A proline in one loop of the target, a phage protein, rests against a tyrosine and a valine of the antibody Fv designed to bind it. Around it lies a site of loops and strands, largely nonpolar but with a few charges. All the structures and outcomes here come from computation, and none has been measured in a lab.

Target: MGTAKYDHPGFVADTGVQGRFVIGVWCPHGFPAHIHIGRFRPGAPAEPNLRLRIPDGVFQSISDDMEKLCRRALGQAIEENLLIDVDGAYQETRFRIDAVPWAGPLQPLIPA

Starting antibody: VH: QVQLVQSGAEVKKPGASVKLSCKASGYNVTDYVLHWVRQAPGQSLEWLGWIYFENGETQYSQKFQDRVTITRDTSARTSYMELSSLRSGDTAVYFCARESDNLVIFYLGYWGKGTLVTVSS VL: DIQMTQSPDSLAVSLGERATINCKSSQSLLWEMFNKNILAWYQQKPGQPPKVLIYWASNRLSGVPDRFSASGSGTDFTLTISSLQAADVAVYYCHQSLTDTWTFGQGTKVEIK

Predicted complex (target, then binder):
Amino acid sequence: MGTAKYDHPGFVADTGVQGRFVIGVWCPHGFPAHIHIGRFRPGAPAEPNLRLRIPDGVFQSISDDMEKLCRRALGQAIEENLLIDVDGAYQETRFRIDAVPWAGPLQPLIPA
Amino acid sequence: QVQLVQSGAEVKKPGASVKLSCKASGYNVTDYVLHWVRQAPGQSLEWLGWIYFENGETQYSQKFQDRVTITRDTSARTSYMELSSLRSGDTAVYFCARESDNLVIFYLGYWGKGTLVTVSS
Amino acid sequence: DIQMTQSPDSLAVSLGERATINCKSSQSLLWEMFNKNILAWYQQKPGQPPKVLIYWASNRLSGVPDRFSASGSGTDFTLTISSLQAADVAVYYCHQSLTDTWTFGQGTKVEIK
């Protein structure tokens, strides 16, 4: 697992009727601490109005790679109907390691 | 194959308005924002604003928001920029530019050749 | 709007020597979601529109020579030309696109000494 504080990639997901979202992982100590979800915006970076906080020790106890971690976060957001208000006020909730990873296409932010 | 074709040079008097056009080809105009940027002779680049063709949404520089209007005609694949209350300091080359192909990288990858607007009495 | 300030305003460098251009923003350019700084560097030669060289503070576009590199984070950014060539004589601009309103620096003119 990489230990660089800010090296983890992010993704864009097209969920269809709910729209397009940008998903990022915040790693202040060399491992994931928050997963940020914001609605894709033309002409400007998405704002992270939905944040899933990863409790201490949780990431170290799972074998997810960064893509699967982001898929699980998006799956949780869909399950809990959090994407409907992602443009609104800031929302923070606890990341659930048992959330089913979203199966749709993810595009990495960093081009090949 | 992305091309941005801009209207011809303009000469205006102080107090007038100017409306410039930028016709896009080689891509689906509704997928991208189009920007307007100007450059006075020998001076820095100044960003004026952008328009999103799909819905007409705009954003403007705070410096110019009272005088600039950016519009589009999607069927003509053309954006227009109108600058009102012209003054000699508005003499510049006005560019249109399209954002990067990748929509989360945020740079201006394609530029028109620019239109010279001269404001003189 | 975010203010972007470059230094120096002009720079004369001998062929083959290193050129260094600095850019400072009035606010952090960090896109927190992805830990990317939303800053680009452009090159503009006389009579031409600008050409992008670097995006996300440090990523060189395909086709840009390896002698161009860039670094920085937060509010302080640097463009380096490791071995200046005649083709590199131009004005260089930093540019932020973190917010809805985009801003260019005032430019740095690079000349051969």

Numbering runs sequentially along each chain, without an antibody scheme. That proline is target P42. The heavy-chain loops cover it and its neighbours and reach target L109 and P111, while light-chain CDR-L1 lies across the strands around target V22. Each variant is built on the best design so far, the incumbent, and compared with it.

What does light-chain E32->D do in CDR-L1?

Prediction: Computed binding is about the same, so the incumbent stays. Glutamate forms a salt bridge with target R51, whereas the shorter aspartate only grazes target W26, H36 and P48. Other contacts shift, and a new hydrogen bond from the light-chain M33 backbone to target H36 may help offset the loss.

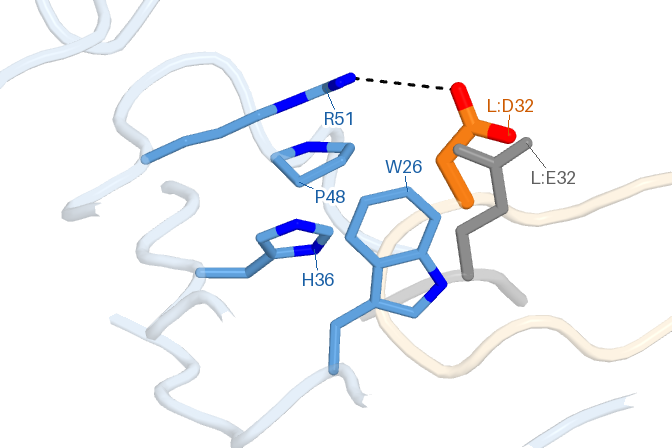
Light-chain E32->D, with the old side chain gray, the new one orange, and target W26, H36, P48 and R51 blue. Each close-up shows one of several predicted models, with close polar atoms joined by dashes; a bond that most other predictions lack is treated as absent in the text.

How does heavy-chain I105->V / light-chain L30->W fare?

Prediction: The variant roughly ties in silico and is set aside. Trimming isoleucine to valine in CDR-H3 loses its contact with target P111. At light-chain position 30 in CDR-L1, neither leucine nor tryptophan consistently reaches the target.

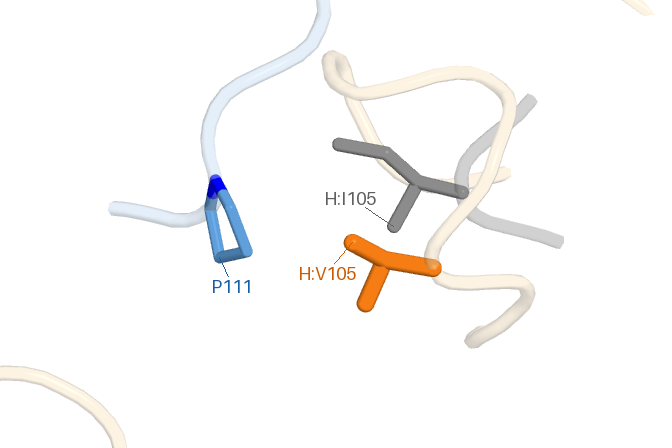
Heavy-chain I105->V beside target P111.

What comes of light-chain I38->Q / D100->G?

Prediction: The pair is expected to help, and becomes the incumbent. In CDR-L1, glutamine settles against target P45, which isoleucine only brushes. In CDR-L3, glycine gives up aspartate's salt bridge to target R41 and lightly touches target G43 and A44. A closer fit along this loop may outweigh the lost charge pair, though neither swap is tested alone.

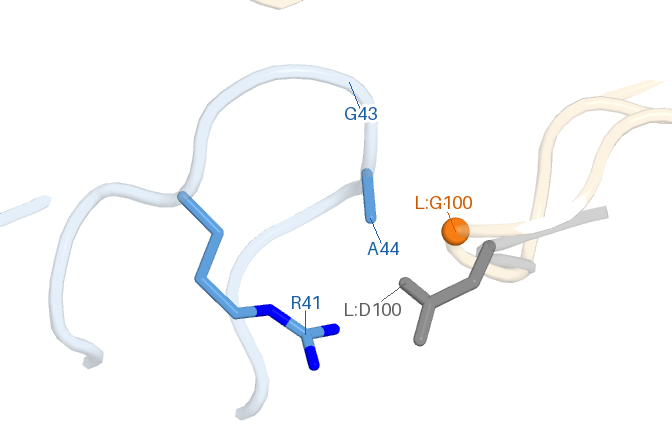
Light-chain D100->G with target R41, G43 and A44.

What about heavy-chain F106->Q / light-chain M33->S?

Prediction: This variant badly underperforms in silico and is dropped. In the incumbent, the CDR-H3 phenylalanine covers target G43, A44 and P45, while the CDR-L1 methionine nestles among target V22, I23, H36, I37, A46 and P48. With polar replacements, no reliable binding arrangement emerges. Lost nonpolar packing is a likely cause, but the blame cannot be divided.

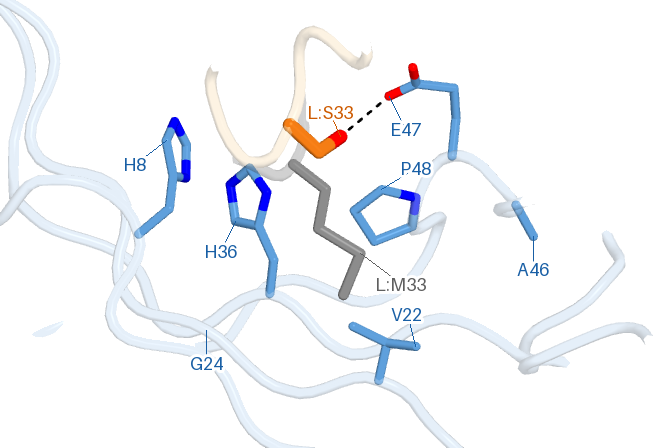
Light-chain M33->S among target H8, V22, G24, H36, A46, E47 and P48.

What is the effect of heavy-chain E99->G in CDR-H3?

Prediction: The variant is superior by the score and takes over as incumbent. Neither residue keeps contact with the target, and heavy-chain I105 slips off target P111, so the contacts do not explain the gain. Removing a charge or freeing the backbone might suit the loop.

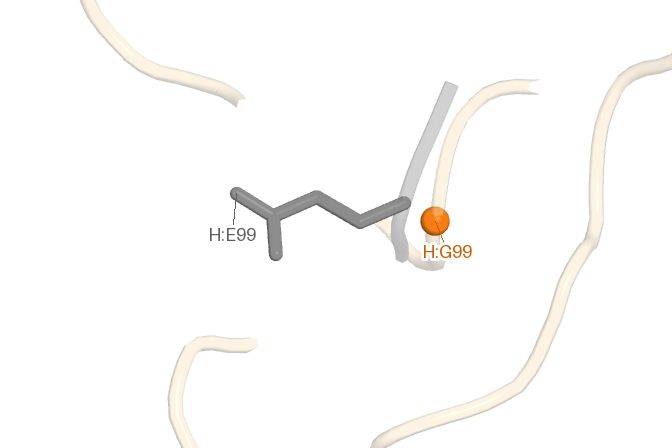
Heavy-chain E99->G, with no target residue near enough to draw.

How does light-chain E32->D behave in this background?

Prediction: Modelled binding is essentially unchanged, and glutamate stays. In this incumbent it only skims target W26 and R51, so there is no firm salt bridge to lose. Aspartate leans on target P48 instead, to no evident advantage.

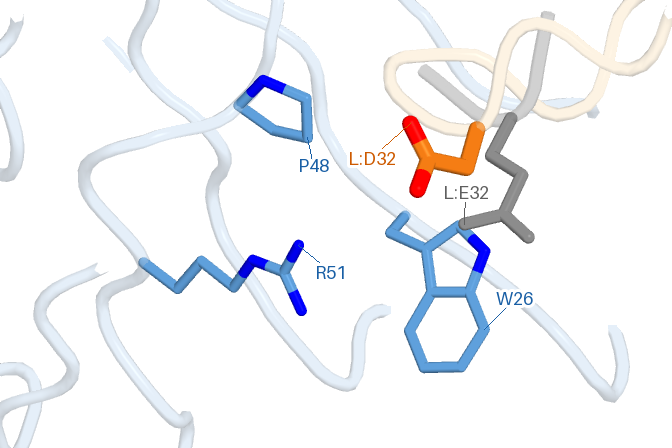
Light-chain E32->D with target W26, P48 and R51.

What happens with light-chain F34->H / G100->L?

Prediction: The pair is expected to hurt greatly and is discarded. The CDR-L1 phenylalanine sits against target P9, V22 and L109, and the CDR-L3 glycine just meets target G43 and A44. The variant cannot be placed on the target with confidence. Histidine may be too polar for its patch, leucine may crowd the target loop, or both.

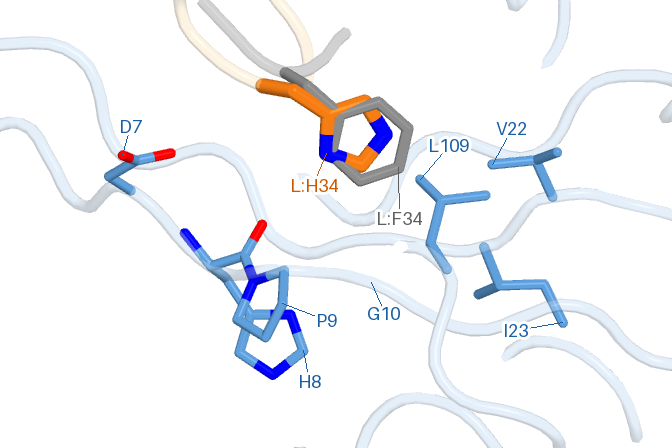
Light-chain F34->H with target D7, H8, P9, G10, V22, I23 and L109.

Where does heavy-chain Y52->E in CDR-H2 lead?

Prediction: Computed binding is far weaker, so tyrosine stays. Its ring lies against target P42, and with glutamate the modelled complex becomes uncertain. Aromatic rings pair well with proline, and a charged carboxylate is probably a poor substitute for that flat surface.

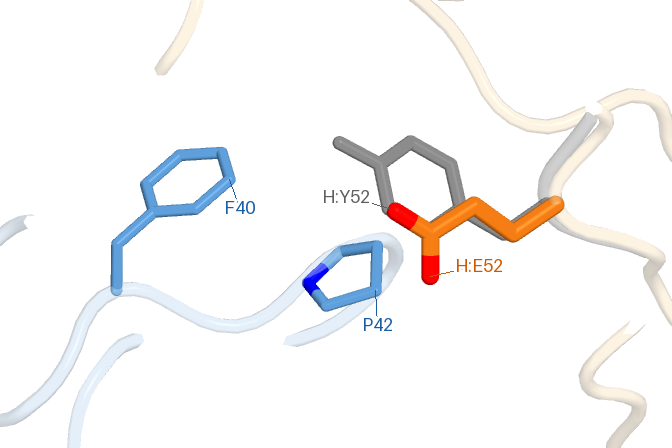
Heavy-chain Y52->E overlaid on the incumbent's pose, with target F40 and P42.

And heavy-chain E57->K, in the same loop?

Prediction: It is far inferior by the score and is not kept. Glutamate makes only glancing contact with target P42, yet lysine leaves no dependable pose. That contact does not explain so large a drop. One possibility is that the charge reversal is unwelcome near a loop carrying target R41.

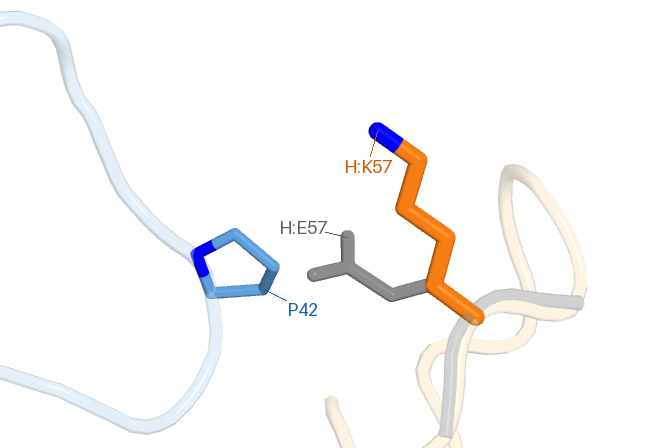
Heavy-chain E57->K overlaid on the incumbent's pose, with target P42.

What does light-chain N35->R do in CDR-L1?

Prediction: The swap is expected to make little difference, and the incumbent stands. Asparagine has no lasting target contact here, while the longer arginine reaches target W26. Arginine often lies favorably against tryptophan, but restraining so flexible a side chain may cancel the benefit.

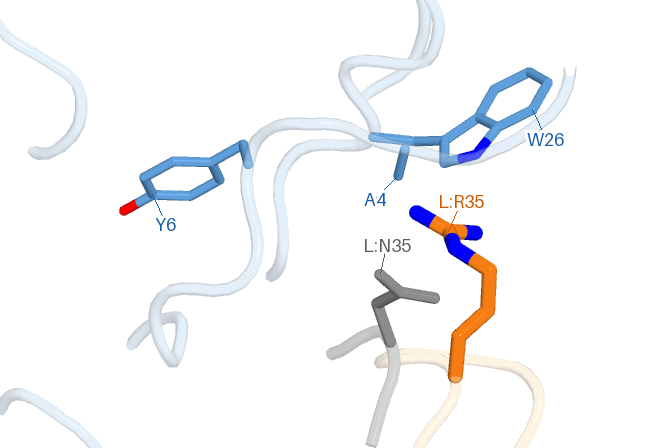
Light-chain N35->R with target A4, Y6 and W26.

How does light-chain F34->L fare next door?

Prediction: It outperforms the incumbent in silico and replaces it. Leucine keeps phenylalanine's contact with target L109 but gives up target P9 and V22. Elsewhere, heavy-chain I105 regains target P111, light-chain M33 meets target E47, and light-chain N35 meets target H8, although light-chain W56 leaves target I110. A smaller, still nonpolar side chain may let its neighbours settle closer.

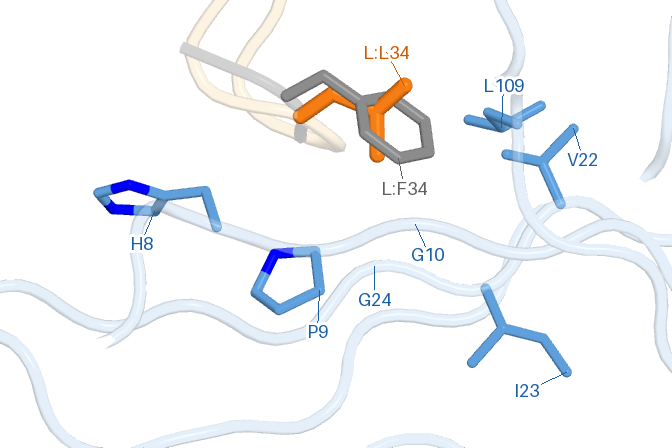
Light-chain F34->L with target H8, P9, G10, V22, I23, G24 and L109.

What comes of heavy-chain V104->T in CDR-H3?

Prediction: Modelled binding is much weaker, and valine is retained. Valine spans target F40 and L109, whereas threonine holds only the latter. Heavy-chain Y52 picks up target F40, but the light-chain contacts of M33 with target E47 and N35 with target H8 disappear. Since threonine is nearly valine's shape, its hydroxyl in a greasy spot is the likely problem.

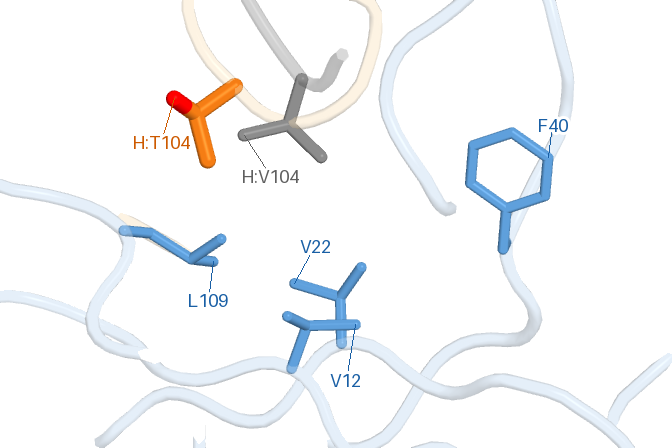
Heavy-chain V104->T with target V12, V22, F40 and L109.

What happens with heavy-chain V33->L / light-chain Y55->F?

Prediction: The variant underperforms by a wide margin in silico and is dropped. In CDR-H1, valine touches target P42 and G43, but leucine keeps only the proline. The framework tyrosine rests on target P111, a contact phenylalanine does not sustain. Heavy-chain Y52 gains a hydrogen bond to target R20, while light-chain E32 and N35 lose target R51 and W26, respectively. Such scattered changes suggest a shifted fit, which either swap could cause.

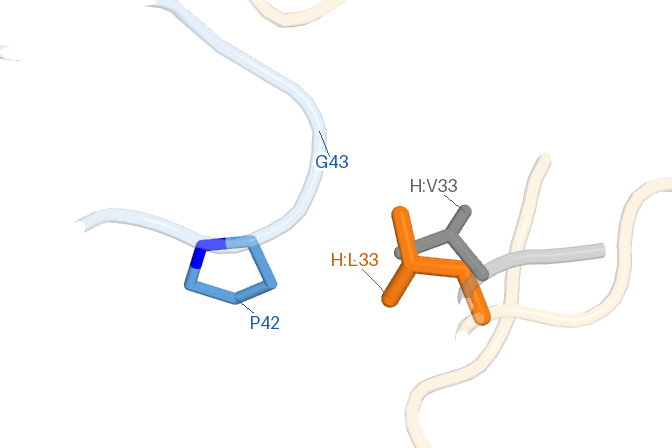
Heavy-chain V33->L with target P42 and G43.

What about heavy-chain Y52->E / light-chain G100->Q?

Prediction: Together they are expected to hurt severely, and neither is kept. They replace the ring on target P42 and the glycine beside target G43 and A44, and no convincing complex results. The heavy-chain swap is already very damaging alone in an earlier incumbent, so this says little about glutamine.

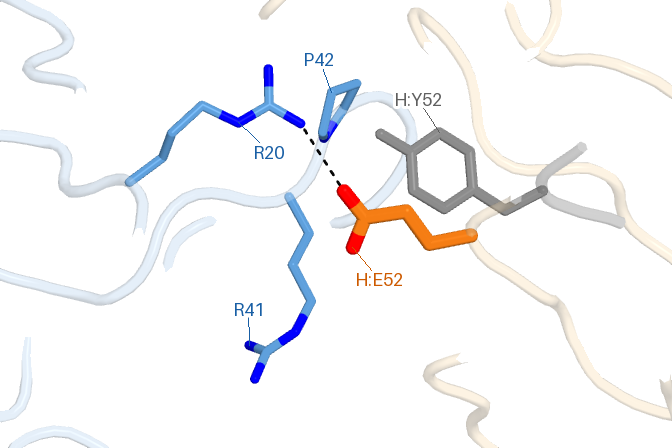
Heavy-chain Y52->E with target R20, R41 and P42.

The best design overall carries heavy-chain E99->G and light-chain F34->L / I38->Q / D100->G. Its predicted binding is far stronger than the starting antibody's, with moderate confidence in the modelled interface.

Final antibody: VH: QVQLVQSGAEVKKPGASVKLSCKASGYNVTDYVLHWVRQAPGQSLEWLGWIYFENGETQYSQKFQDRVTITRDTSARTSYMELSSLRSGDTAVYFCARGSDNLVIFYLGYWGKGTLVTVSS VL: DIQMTQSPDSLAVSLGERATINCKSSQSLLWEMLNKNQLAWYQQKPGQPPKVLIYWASNRLSGVPDRFSASGSGTDFTLTISSLQAADVAVYYCHQSLTGTWTFGQGTKVEIK

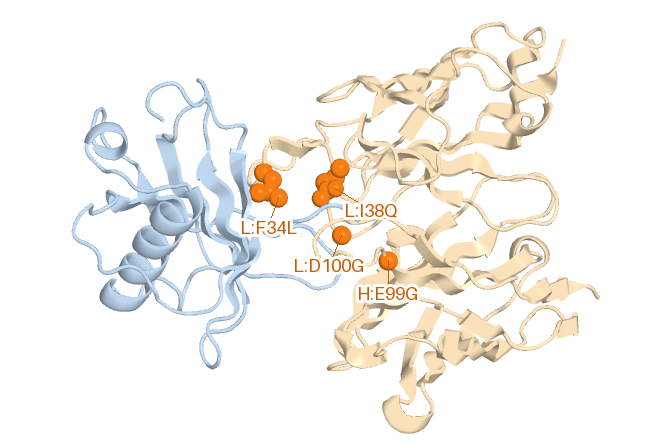
The final complex, with the target pale blue, the antibody pale orange, and side chains that differ from the start as orange spheres.

For this target, the predictions favor close, mostly nonpolar cover of its loop from F40 to P48. Heavy-chain V33, W50 and the aromatic Y52 surround target P42. Heavy-chain F106 and light-chain W31 and Q38 meet target P45, while light-chain W31 and W102 hydrogen-bond to the loop's backbone. Light-chain M33 supplies a long, flexible side chain between loop and strands. At target L109, the models prefer valine to threonine at heavy-chain 104 and leucine to phenylalanine at light-chain 34.

Glycine is favored at heavy-chain 99 and, together with light-chain Q38, at light-chain 100. The salt bridges to target R41 and R51 appear negotiable. The predictions argue against glutamate at heavy-chain 52, lysine at heavy-chain 57 and a hydroxyl at heavy-chain 104. They also disfavor making heavy-chain F106 and light-chain M33 polar, or adding bulk at heavy-chain 33 or light-chain 100, though those warnings rest only on paired swaps.